Biochemist: Which surface does this 76-residue minibinder cover on its target, a rhodanese domain-containing protein from Basidiomycota?

The target sequence is MSLTPVFRFINAEEMATIIKANPEGAGKEWAVVDVRDDDFAGGNIVGALNYPSETLLAKIDELVKRMEGVPKIVFHCALSQVRGPKSARRYAEARSLLLKDAPPQDILVLRDGFSGFQSRYRNDKQLVEKFNKYYHD

The starting binder is DLYLSNDDLELYYDNGTIYIFLNEKNAYKLYKKIIKIFKEYGYDLKPEEDDDLFIRASEDISEKDFEKIADEILSQ

Structural biologist: The binder's strands cover the target's N-terminal stretch from M1 to F9, its loop residues Q81, V82 and R111, and a helical patch of P85, K86 and R89. Structures and outcomes alike are computed, so each verdict rests on prediction, not measurement.

Biochemist: Binder loop residue E48 grazes target V82. Summarise what E48D does to binding.

Structural biologist: Enhanced binding is predicted, and this variant becomes the incumbent, the design to beat. The shorter aspartate keeps the charge but has no lasting target contact, so the contacts don't explain the gain.

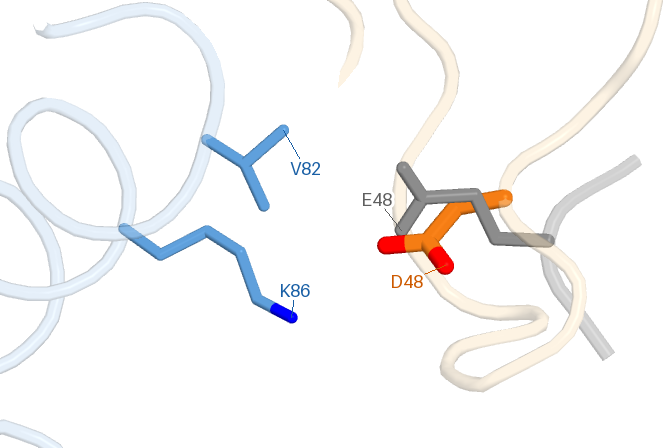
E48D near target V82 and K86, with the old side chain gray, the new one orange and target residues blue. Throughout, dashed lines are the polar contacts of just the one model drawn; the discussion ignores those that don't recur across predictions.

Biochemist: On the binder's first strand, Y3 lies against target L3, T4 and P5, and S5 brushes target M1. Binder K64, in the second helix, has no stable target partner. Should I expect Y3F/S5A/K64E to boost binding?

Structural biologist: Yes, a large boost is predicted, and all three replacements carry forward. F3 keeps the tyrosine's contacts, A5 meets target L3, and E64 stays unengaged. Binder E10 now rests against target M1 and S2 and hydrogen-bonds to the S2 backbone. A less polar strand may seat the target's N-terminus better, though no single replacement can take the credit.

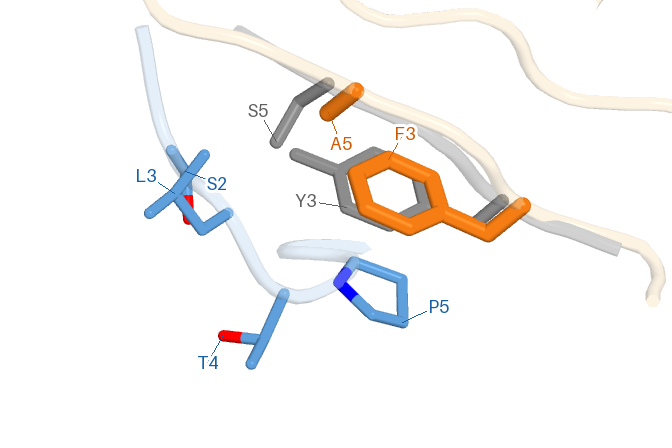
Y3F/S5A beside target S2, L3, T4 and P5.

Biochemist: Y12, on the binder's second strand, contacts target P5 and F7 and hydrogen-bonds to the V6 backbone. How does Y12F fare against the incumbent?

Structural biologist: It fares far worse in the prediction. The ring still meets P5 and F7, but the hydrogen bond goes, and binder E10 loses target M1 and S2. The hydroxyl probably helps hold the target's N-terminal stretch in register.

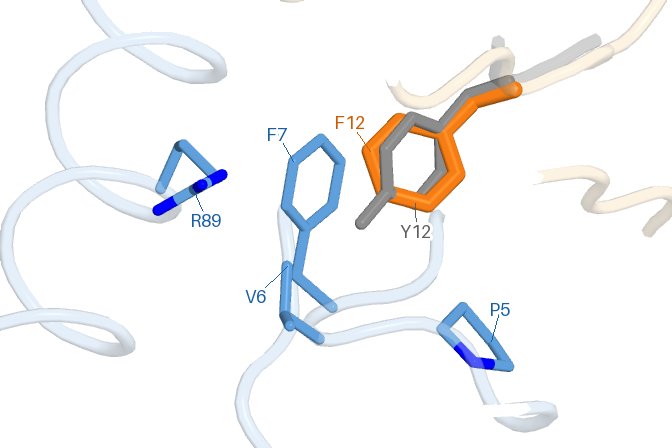
Y12F with target P5, V6, F7 and R89.

Biochemist: Besides holding target M1 and S2, binder E10 on that strand forms a salt bridge with target R89. What happens to binding with E10I?

Structural biologist: Predicted binding drops steeply. No reliable pose emerges, so I can't describe new contacts. Isoleucine's side chain offers neither charge nor a hydrogen-bond acceptor, which plausibly breaks the link to both the target's helix and its N-terminus.

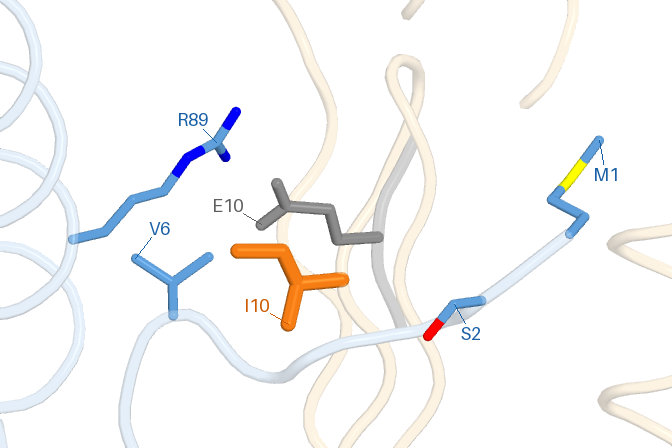
E10I with target M1, S2, V6 and R89.

Biochemist: Binder loop residue N23 leans on target M1. What is the binding consequence of N23G?

Structural biologist: Essentially unaltered binding is predicted, and the incumbent stays, as it does whenever a variant only matches it. Glycine merely skims M1, suggesting that the asparagine's contact contributes little.

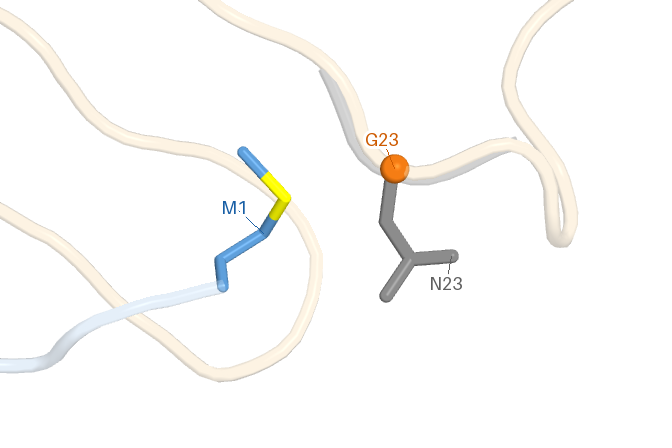
N23G next to target M1.

Biochemist: D8, in a binder loop, makes only glancing contact with target M1. Is D8P likely to boost binding?

Structural biologist: No, expect a large decline. Proline has no persistent target contact, and binder E10 lets go of target M1 and S2. Proline restricts the backbone and removes an amide hydrogen, so it may distort the loop leading into E10's strand.

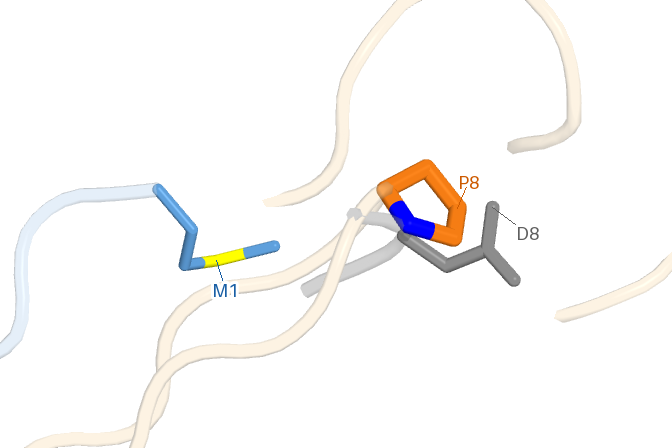
D8P near target M1.

Biochemist: Binder D7, in that loop, brushes target M1 and L3, and second-strand L9 brushes M1. R56, on the binder's fourth strand, lies against target Q81 and hydrogen-bonds to its backbone. How does D7N/L9G/R56L compare?

Structural biologist: It is predicted to fare much worse. N7 still grazes M1, but G9 and L56 disengage, and binder E10 loses M1 and S2. New salt bridges from binder D48 to target K86 and binder D51 to target R90 don't compensate. Losing the Q81 bond or loosening a strand with glycine could each be responsible.

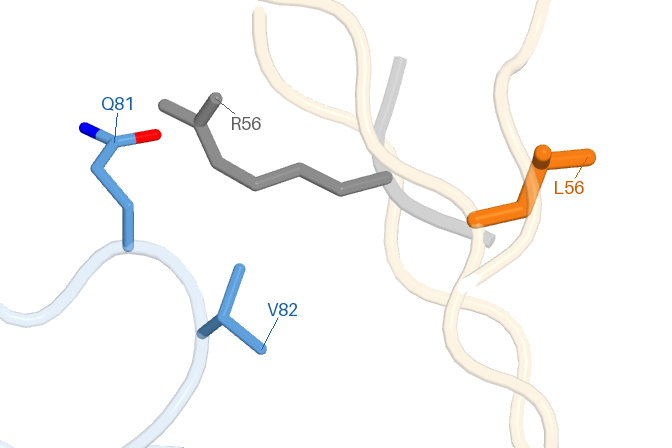
R56L beside target Q81 and V82.

Biochemist: Binder F3 sits against target L3, T4 and P5. What happens to binding in the F3L variant?

Structural biologist: It is expected to fall sharply. Leucine reaches only P5, and binder E10 again loses target M1 and S2. A broad aromatic ring seems to support this extended stretch of target better than a smaller, branched side chain.

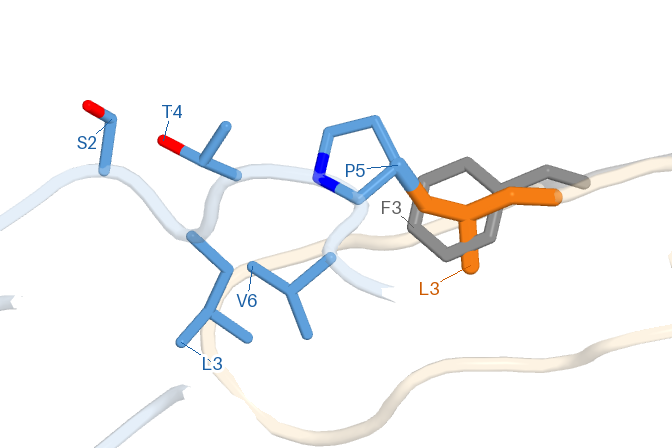
F3L alongside target residues S2 through V6.

Biochemist: Binder D7 and L9 lightly touch the target's N-terminus, while binder loop residue L45 has no regular target contact. Summarise the effect of D7E/L9A/L45V.

Structural biologist: Enhanced binding is predicted, making this the new incumbent. E7 and A9 only skim target M1, and V45 remains unengaged. The contacts offer no clear explanation, and the three effects can't be separated.

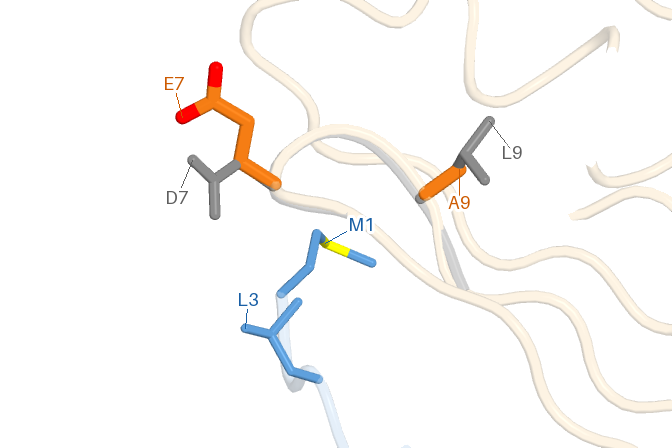
D7E/L9A near target M1 and L3.

Biochemist: Binder E7 and A9 now graze target M1, while E10 links target M1, S2 and R89. Should I expect a boost from E7M/A9M/E10Y?

Structural biologist: No, expect a steep decline. Neither methionine settles on the target, and binder N23 loses M1. Y10 rests on R89, without the salt bridge or the hold on M1 and S2. Losing the carboxylate is the likeliest cause, consistent with E10I, although the methionines may contribute.

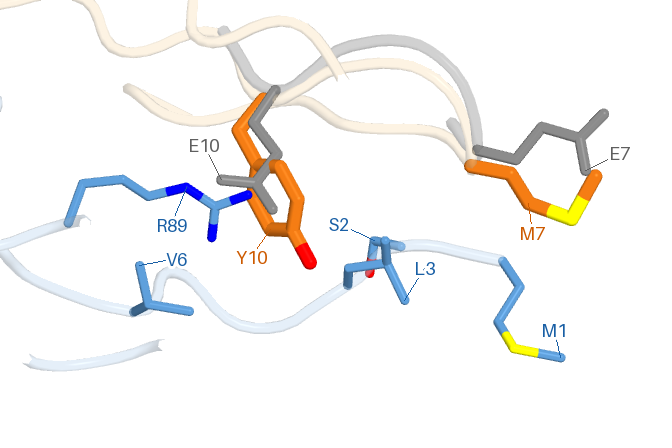
E7M/E10Y with target M1, S2, L3 and R89.

Biochemist: Among the binder's loop residues, D1 and E59 lack stable target contacts, and N23 touches target M1. How does D1Q/N23S/E59F fare?

Structural biologist: About equally in the prediction, so it isn't kept. Q1 meets target R8 and hydrogen-bonds to the F9 backbone, S23 retains M1, and F59 finds no partner. Binder N15 loses its contact with target R111. These shifts may cancel, or each may matter little.

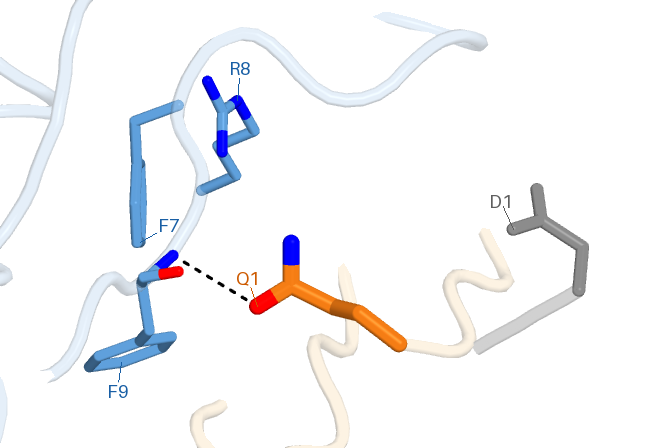
D1Q near target F7, R8 and F9, with the old binder laid onto the new pose.

Biochemist: L11 is on the binder's second strand but doesn't consistently touch the target. What happens with L11M?

Structural biologist: Predicted binding stays about where it is. Methionine doesn't engage the target either, and probably substitutes adequately as a hydrophobic residue of similar size.

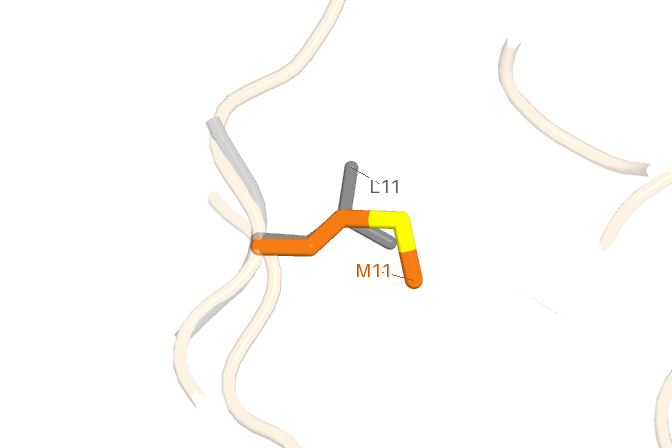
L11M, with no target residue close enough to be drawn.

Biochemist: Back to the binder's unengaged D1. What is the consequence of D1Q alone?

Structural biologist: Binding is computed to be about unaltered, so D1 stays. Glutamine hydrogen-bonds to the backbone of target F7 and F9 and contacts R8. At a chain end, such bonds may barely repay the cost of displacing water and restricting motion.

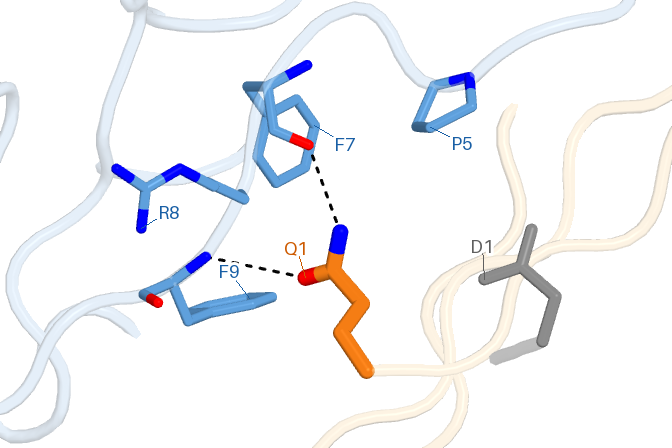
D1Q with target P5, F7, R8 and F9, the old binder overlaid on the new pose.

Biochemist: Binder D8 still just reaches target M1. Should D8W boost binding?

Structural biologist: No, expect no real change. Despite its bulk, tryptophan also just grazes M1. The aspartate therefore looks dispensable, which supports a backbone explanation for the D8P result.

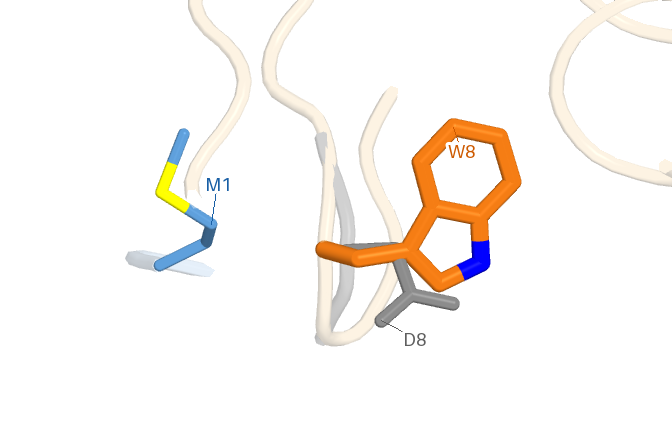
D8W beside target M1.

Biochemist: Binder Y12 holds target P5, V6 and F7. Y19, on the binder's third strand, contacts target F9 and P85, and F54, on its fourth, covers target V82 and K86. How does Y12M/Y19W/F54W fare?

Structural biologist: Far worse, by prediction. M12 keeps only F7. Both tryptophans retain their predecessors' contacts, and W19 also meets target Q81 and bonds to its backbone. Binder R56 gains a hydrogen bond to Q81, while binder N15 loses target R111. Given Y12F, I suspect the missing V6 bond, but the tryptophans aren't tested separately.

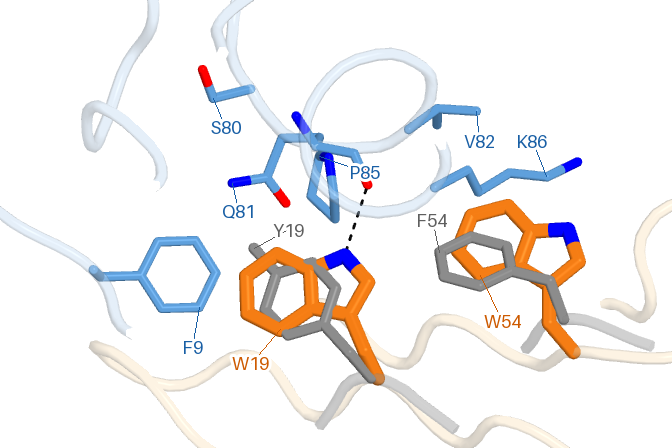
Y19W/F54W among target F9, Q81, V82, P85 and K86.

Biochemist: Binder F3 lies along target L3, T4 and P5. Binder A5 now lightly touches target S2 and L3, and D8 skims target M1. What happens with F3Y/A5R/D8E?

Structural biologist: Modelled binding goes down a long way. Y3 keeps the ring's contacts and R5 rests on L3, but E8 is unengaged and binder E10 loses M1 and S2. Added polarity or bulk on the first strand may displace the target's N-terminus, though no one replacement can be blamed.

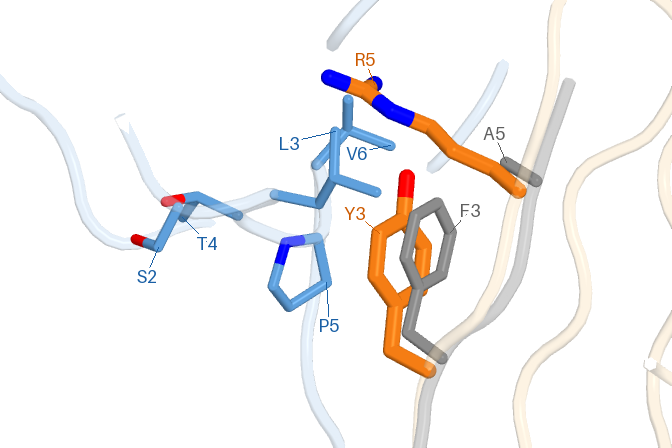
F3Y/A5R beside target residues S2 through V6.

Biochemist: F21, on the binder's third strand, nestles among target F7, P85, K86 and R89. Summarise the consequence of F21R.

Structural biologist: Greatly reduced binding is predicted, with no trustworthy pose from which to read contacts. Arginine presumably sacrifices the ring's nonpolar packing while bringing positive charge close to K86 and R89.

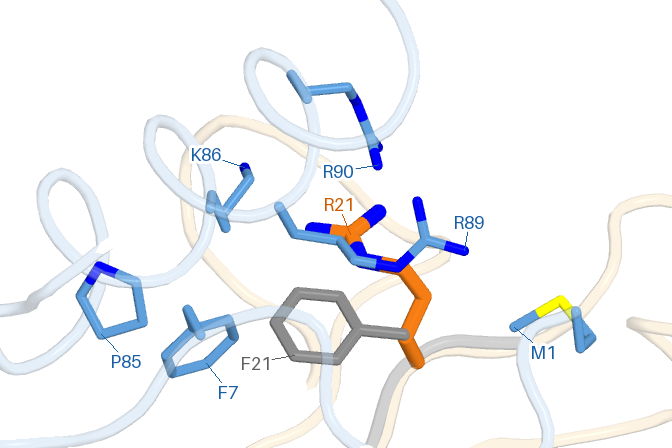
F21R laid onto the earlier design's pose, near target F7, P85, K86 and R89.

Biochemist: Which design comes out best overall?

Structural biologist: The incumbent carrying Y3F/S5A/D7E/L9A/L45V/E48D/K64E. It is predicted to bind far better than the start, with a confidently modelled interface.

Its sequence is DLFLANEDAELYYDNGTIYIFLNEKNAYKLYKKIIKIFKEYGYDVKPDEDDDLFIRASEDISEEDFEKIADEILSQ

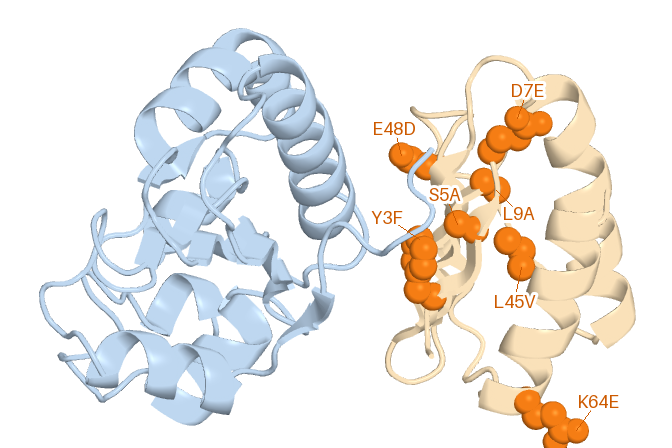
The whole final complex, with the target pale blue, the binder pale orange and side chains that differ from the start as orange spheres.

Biochemist: So what does this target want from a binder?

Structural biologist: The predictions favor a firm hold on its N-terminal stretch. That means phenylalanine at binder position 3 against target L3 to P5, tyrosine at 12 bonding to the target's V6 backbone, and glutamate at 10 linking the target's S2 backbone with R89. They also favor phenylalanine at 21, between target F7 and the helix.

Around those, the best design uses aromatic Y19 and F54 on target F9, V82, P85 and K86, acidic D14 and D51 opposite target R111 and K86, and R56 at the target's Q81 backbone, although no variant isolates their contributions.

The predictions argue against removing the hydroxyl at binder position 12 or the carboxylate at 10, shrinking the ring at 3 to leucine, or placing arginine at 21 or proline at 8. Many poorer variants lose E10's hold on the target's first two residues even when the replacement lies elsewhere, so preserving that hold looks more valuable than adding contacts at the rim.